Client: The target is an EthD family reductase from an unclassified Desulfovibrio: MALKVIISYDGTGKDRFDRGYYCKNHIPHVRRVWEPFGLLDIRPFFPGIEREAQGTICISQCVFKDKAAMEAAFAAPGTQELMDDIPNFTDLPMQAGILSAMES

The starting nanobody is: QVQLVESGGGLVQAGGSLRLSCAASGYTIDRYDTGWFRQAPGKEREGVAAMWKSGYATLYADSVKGRFTISRDKGKNTVYLQMDSLKPEDTATYYCAAGDAPFSPDGQLHWGQGTQVTVSS

Computed backbone of the complex, before any changes:
């Protein structure tokens, strides 16, 4: 059963988040590292928030073929390179959640 | 040699808070990813929260996101789990672990001995 992981960055519209770098550099890098381990899809979304409002400013939905694939991807040596890339597009911490609602 | 010692567990009423500590020795905490796991009687050990060694990224199980926060203090070589809004279903033995597989109990991890958290209704 496919497994979803929601990656989020929370902040305001004033916080630095380089959408161009994220979409053109970071997302392709994620695919190169995780697709060999069973990442099926990753899609970024940028929720519309007012400039001063606190909320989620970026969401990426990752779909893995199963839980074992996700665990292997997270343990892969290249995953540290993905984590180290975060400051290149934002100062906000990455938070990820595994969606339990995908379980049968 | 790598050692991890958990502390901060105890008995708390539902809605309460606890802060767990994982004191590391034999390595610096930015050398490995660190994860918190828990195991309730009759259940498999499950990942609760993890922090990649860079410190820029965290991962939470859906059941604890928004209530638990992983953090660290490099000066004390210690990783923390702040647990707020505790529920009886959070009752378990909590373990910290370090290695290259921060959210899988089957990885090549160095484990602490665990600390008990009991949440009464």
């Amino acid at each position: 059963m496919a497994l979803k992981v929601i990656i989020s960055y929370d902040g305001t519209g004033k916080d630095r988040f380089d959408r161009g770098y994220y979409c053109k550099n970071h997302i392709p890098h994620v695919r190169r590292v995780w697709e060999p381990f069973g990442l099926l899809d990753i899609r970024p979304f940028f929720p519309g928030i007012e400039r001063e409002a606190q909320g989620t400013i970026c969401i990426s939905q990752c779909v893995f073929k199963d839980k074992a694939a996700m665990e292997a991807a997270f343990a892969a040596p290249g995953t540290q390179e993905l984590m180290d890339d975060i400051p290149n597009f934002t100062d906000l911490p990455m938070q990820a959640g595994i969606l339990s609602a995908m379980e049968s | 040699q790598v050692q991890l010692v958990e502390s901060g567990g105890g008995l708390v009423q539902a809605g309460g808070s606890l802060r767990l500590s994982c004191a590391a020795s034999g390595y610096t905490i930015d050398r490995y990813d660190t994860g918190w796991f828990r195991q309730a009687p009759g259940k498999e050990r499950e990942g609760v929260a993890a922090m990649w060694k860079s410190g820029y990224a965290t991962l939470y199980a859906d059941s604890v996101k928004g209530r638990f926060t992983i953090s660290r203090d490099k000066g004390k070589n210690t990783v923390y789990l702040q647990m707020d809004s505790l529920k009886p279903e959070d009752t378990a033995t909590y373990y910290c672990a370090a290695g290259d597989a921060p959210f899988s109990p089957d990885g090549q991890l160095h484990w602490g001995q665990g600390t008990q958290v009991t949440v009464s209704s």

Consultant: Every structure and binding outcome here is a computed prediction, with nothing measured.

Client: Numbering sequentially along each chain, what does the binder mutation Pro102 to Asn do in CDR3?

Consultant: It is predicted to impair binding. Proline only grazes target Phe74, and the variant has no reliable pose, so the contacts leave the loss unexplained.

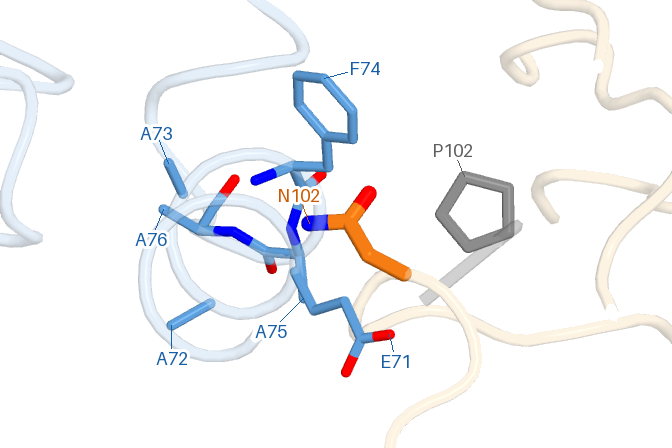
Pro102 to Asn is overlaid on the earlier pose, with the old side chain gray, the new orange, and target residues including Glu71 and Phe74 blue. Throughout, dashed lines are the polar contacts of just the one model drawn; the text counts only contacts that most of the models share.

Client: What about Lys53 to Tyr with Thr58 to Phe, in CDR2?

Consultant: The pair ranks worse. Lys53 rests against target Gln80. Thr58 pairs backbone to backbone with target strand residues Met94 and Ala96, and adds another hydrogen bond to Met94's backbone. Losing its hydroxyl might matter, but the new pose is uncertain and either mutation could be responsible.

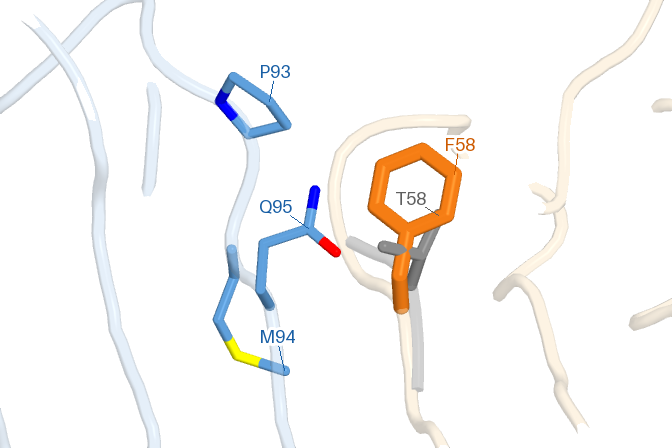
Thr58 to Phe is shown with target Pro93, Met94 and Gln95.

Client: And Tyr56 to Ile with Ala57 to Glu?

Consultant: The predicted effect is negative. In the incumbent's CDR2, Tyr56 lies against target Ile86 and Pro87 and shares a backbone hydrogen bond with Met94, while Ala57 touches target Met83 and Met94. The variant cannot be placed reliably, though a charge beside those methionines may be unwelcome.

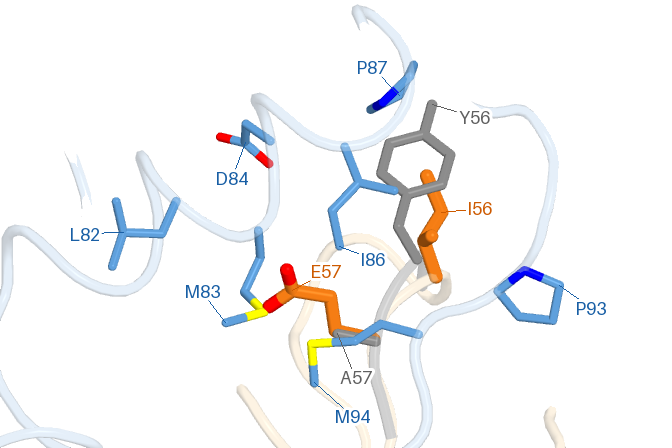
Tyr56 to Ile and Ala57 to Glu are overlaid near target Met83, Ile86 and Met94.

Client: How does Ser104 to Asn fare in CDR3?

Consultant: It is predicted to be tolerated, ranking about level, so serine stays. Serine sits against target Glu71, whereas asparagine only brushes it, suggesting that close contact matters little here.

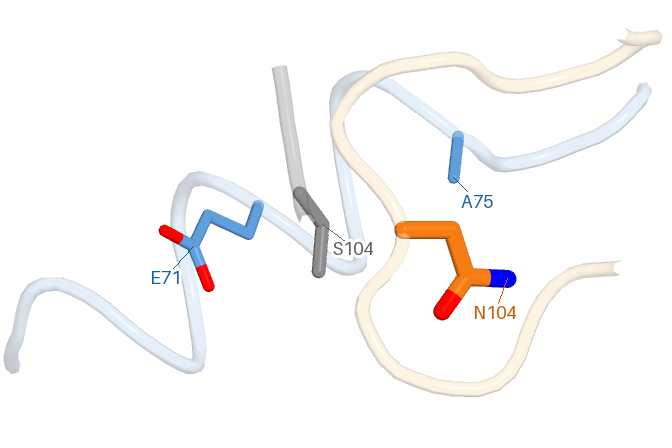
Ser104 to Asn is overlaid near target Glu71 and Ala75.

Client: What of Ala57 to Leu with Asp100 to Lys?

Consultant: This variant is predicted to bind worse and has no dependable pose. Leucine could crowd target Met83 and Met94, where alanine fits. Lysine reverses a CDR3 charge that skims target Ala75, and the two effects cannot be separated.

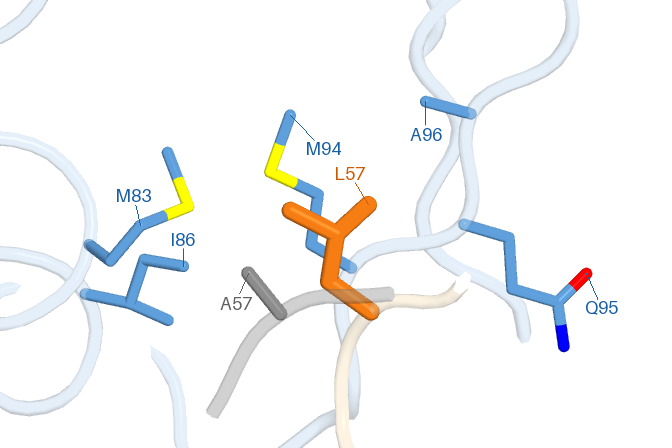
Ala57 to Leu is shown with target Met83, Ile86 and Met94.

Client: Leu59 to Ser with Phe103 to Tyr?

Consultant: Together they are predicted to be damaging. Leu59 in CDR2 covers target Phe74, Ala96 and Ile98, and Phe103 in CDR3 also meets Ile98. The new pose is unclear, but both replacements are more polar, which plausibly suits this greasy patch poorly.

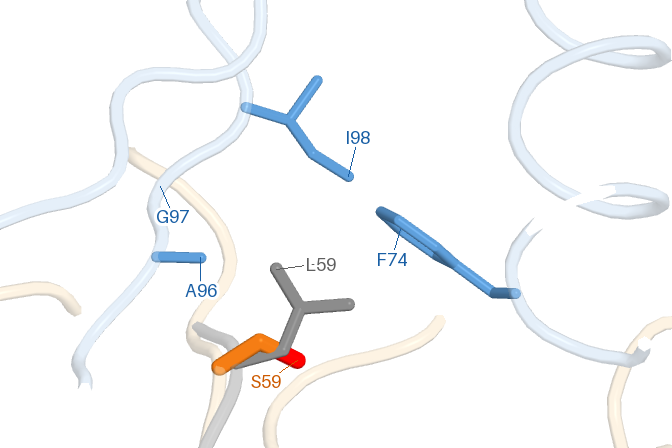
Leu59 to Ser is overlaid near target Phe74, Ala96 and Ile98.

Client: How about Ala57 to Met with Leu59 to Tyr?

Consultant: That trial ranks worse, with no trustworthy pose. Both side chains grow, so they may overfill the space alanine occupies by the target methionines and leucine by target Ala96 and Ile98.

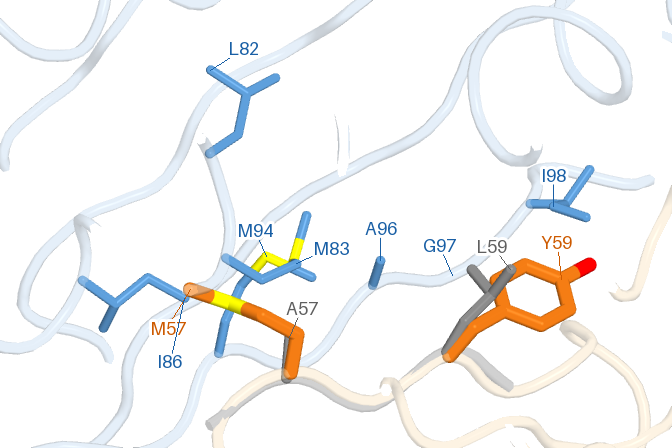
Ala57 to Met and Leu59 to Tyr are overlaid near target Met83, Met94 and Ile98.

Client: And Trp52 to Tyr with Tyr56 to Val?

Consultant: They are predicted to impair binding. Trp52 in CDR2 spans target Phe74, Thr79 and Met83, while Tyr56 reaches target Ile86 and Pro87. Smaller residues might cover less surface, although their placement is uncertain.

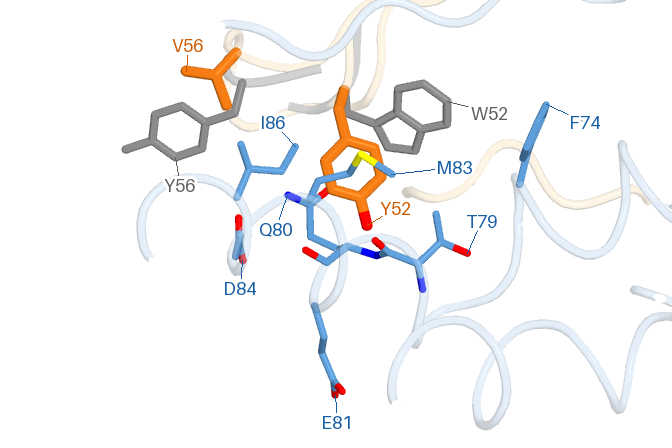
Trp52 to Tyr and Tyr56 to Val are overlaid near target Phe74, Met83 and Ile86.

Client: What does Thr58 to Trp do?

Consultant: Its predicted effect is negative, and no convincing pose emerges. Threonine favors an extended backbone, so a bulky ring in its place may disturb the pairing with target Met94 and Ala96.

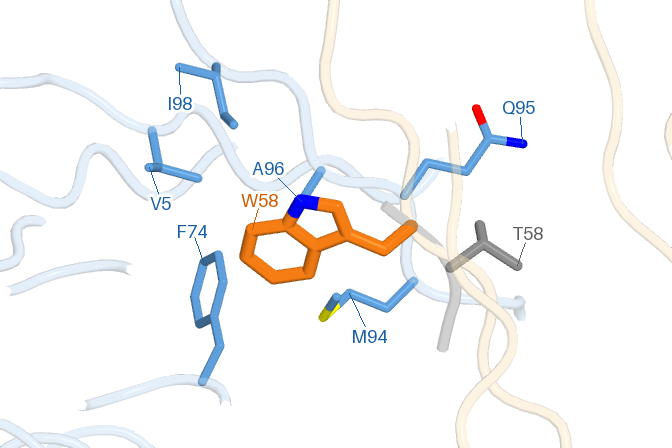
Thr58 to Trp is overlaid near target Met94, Gln95 and Ala96.

Client: What about Tyr56 to Ile alone?

Consultant: It ranks worse, so the starting design remains the incumbent. Tyrosine's contacts with target Ile86, Pro87 and Met94 give way to an unresolved pose. Hydrophobicity alone seems insufficient here.

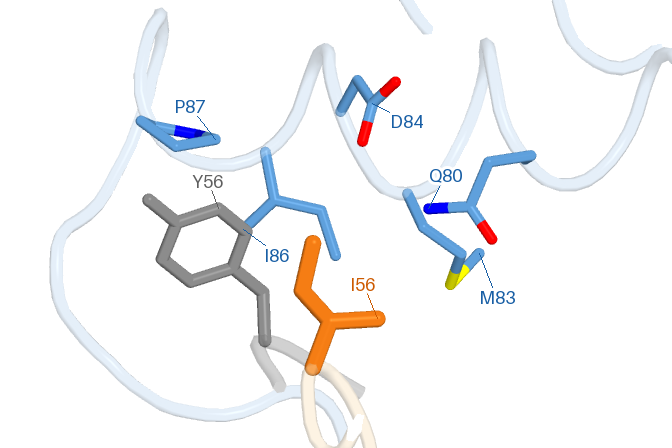
Tyr56 to Ile is shown with target Met83, Ile86 and Pro87.

Client: And Tyr56 to Lys?

Consultant: It is predicted to improve binding, and this design becomes the incumbent. Lysine keeps the backbone hydrogen bond with target Met94 but gives up Ile86 and Pro87, while binder Ala57 loses target Met83. Those losses do not explain the gain. Attraction to target Asp84 or Asp91 is conceivable, though no salt bridge is modelled.

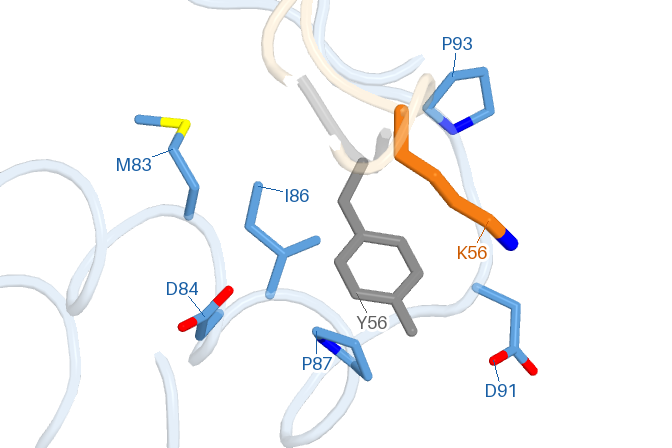
Tyr56 to Lys is shown with target Asp84, Ile86, Pro87 and Asp91.

Client: How do Asp33 to Phe and Asp100 to Met fare?

Consultant: The variant is predicted to bind far worse. Asp33 in CDR1 has no persistent target contact, and Asp100 only skims target Phe74 and Ala75. With no reliable new pose, the contacts offer no explanation.

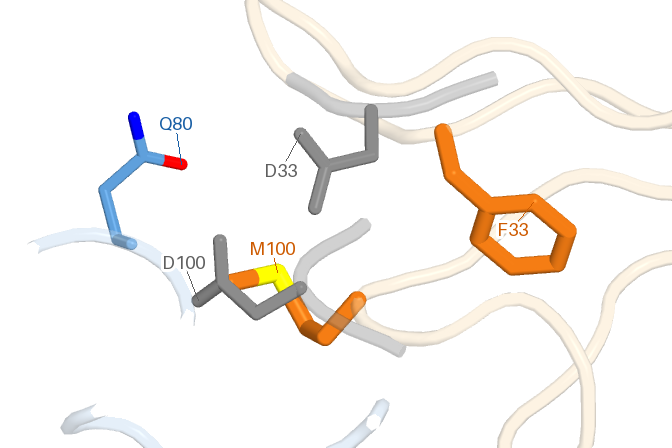
Asp33 to Phe and Asp100 to Met are shown with target Gln80.

Client: Asp33 to Pro with Pro102 to Ile?

Consultant: This ranks worse than the incumbent. Neither position steadily touches the target before or after. Binder Tyr60 and Pro105 gain contact with target Gln95 and Glu71 respectively, so added contacts need not mean a better design.

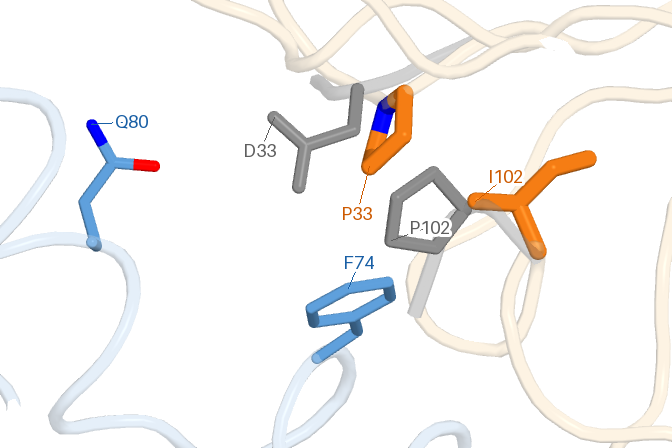
Asp33 to Pro and Pro102 to Ile are shown with target Phe74 and Gln80.

Client: What about Asp100 to Ile with Pro102 to Asn?

Consultant: The pair is predicted to be highly advantageous, and both join Lys56 in the incumbent. Where aspartate only skimmed the target helix, Ile100 settles against its Ala75. Asn102 replaces a proline lacking steady contact, lies against target Glu71 and Phe74, and hydrogen-bonds to Glu71's backbone. Binder Trp52 also gains target Met94.

A nonpolar residue beside alanine and an amide beside the backbone plausibly suit this helix. Yet Asn102 alone ranks worse in the starting design, and Ile100 is never tried alone, so neither earns sole credit.

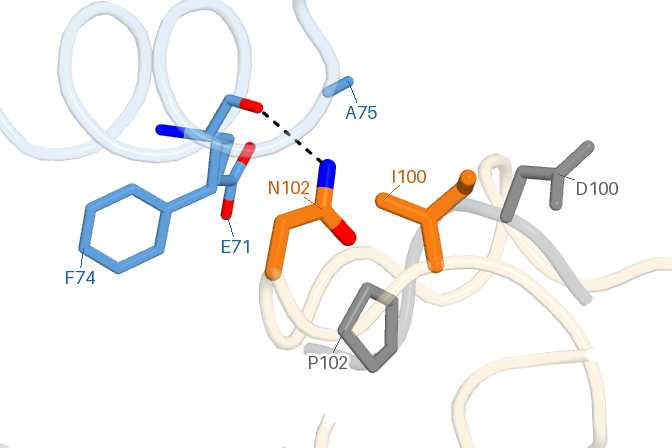
Asp100 to Ile and Pro102 to Asn are overlaid near target Glu71, Phe74 and Ala75.

Client: And Lys56 to Asn with Asn102 to Pro?

Consultant: The predicted effect is negative. Asn56 keeps the bond with target Met94 and adds one to Met83's backbone, while binder Trp52 and Ala57 regain target Thr79 and Met83 respectively. However, Pro102 retains only target Phe74, losing Glu71, and Ile100 loses target Ala75. The CDR3 losses may outweigh the gains, though removing lysine could also matter.

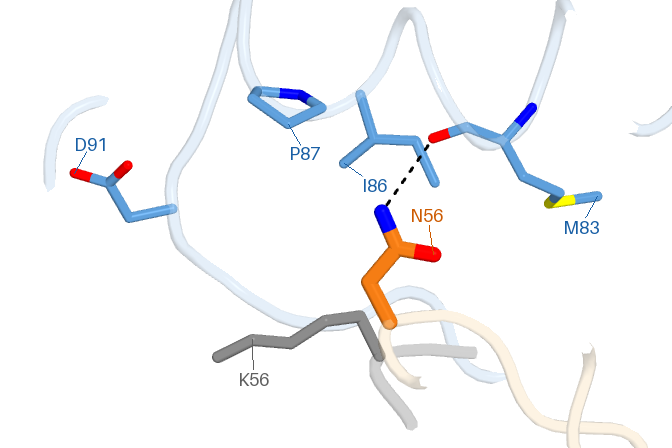
Lys56 to Asn is shown with target Met83, Ile86, Pro87 and Asp91.

Client: What does Leu59 to Phe do?

Consultant: It is predicted to impair binding severely, leaving no credible pose. Leucine fits against target Phe74, Ala96 and Ile98, where a rigid ring may be the wrong shape despite being hydrophobic.

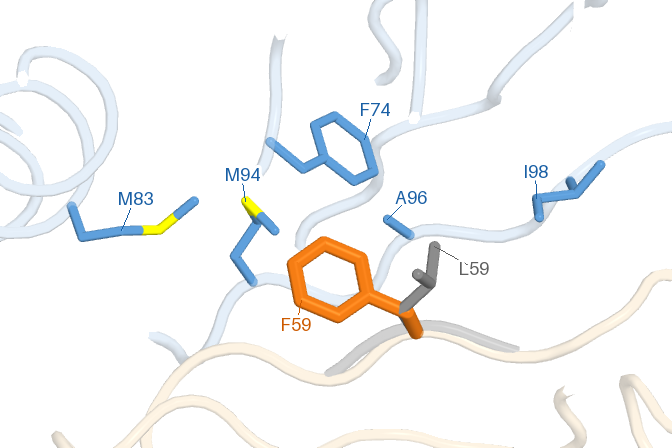
Leu59 to Phe is overlaid near target Phe74, Ala96 and Ile98.

Client: And Thr58 to Glu?

Consultant: It ranks far worse and cannot be placed with confidence. Like phenylalanine and tryptophan, glutamate lacks threonine's compact, beta-branched shape, which may support backbone pairing with target Met94 and Ala96.

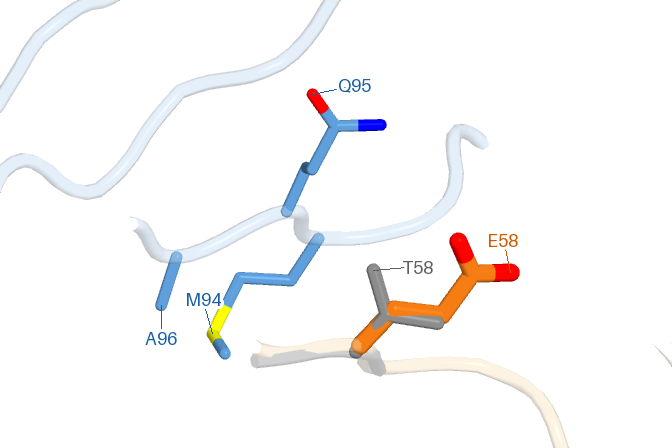
Thr58 to Glu is overlaid near target Met94, Gln95 and Ala96.

Client: Which design is best overall?

Consultant: The one carrying Tyr56 to Lys, Asp100 to Ile and Pro102 to Asn. It has a confidently modelled interface and is predicted to bind far better than the start: QVQLVESGGGLVQAGGSLRLSCAASGYTIDRYDTGWFRQAPGKEREGVAAMWKSGKATLYADSVKGRFTISRDKGKNTVYLQMDSLKPEDTATYYCAAGIANFSPDGQLHWGQGTQVTVSS

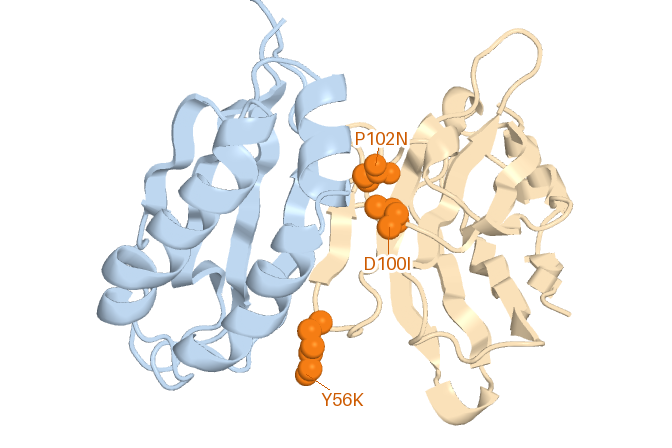
The final complex shows the target pale blue and the binder pale orange, with side chains that differ from the start as orange spheres.

Client: What does this target want from a binder?

Consultant: The predictions favor backbone pairing of binder Lys56, Thr58, Tyr60 and Asp62 along the target strand from Met94 to Ile98. Framework residues extend the contact, with Asp62 reaching target Leu99 and Ser100, and Lys65 meeting target Gln95 and Gly97. Alongside, hydrophobic Trp52, Ala57, Leu59 and Phe103 cover target Phe74, Met83, Met94, Ala96 and Ile98. Against the target helix at Glu71 to Ala75, they favor nonpolar Ile100 together with hydrogen-bonding Asn102.

On the binder, they prefer lysine to tyrosine or isoleucine at 56, and accept serine or asparagine at 104. They disfavor bulky or acidic replacements for Thr58 and an aromatic ring at 59. Enlarging Ala57, making Leu59 polar and replacing Asp33 or Trp52 also look risky, though that evidence comes only from paired mutations.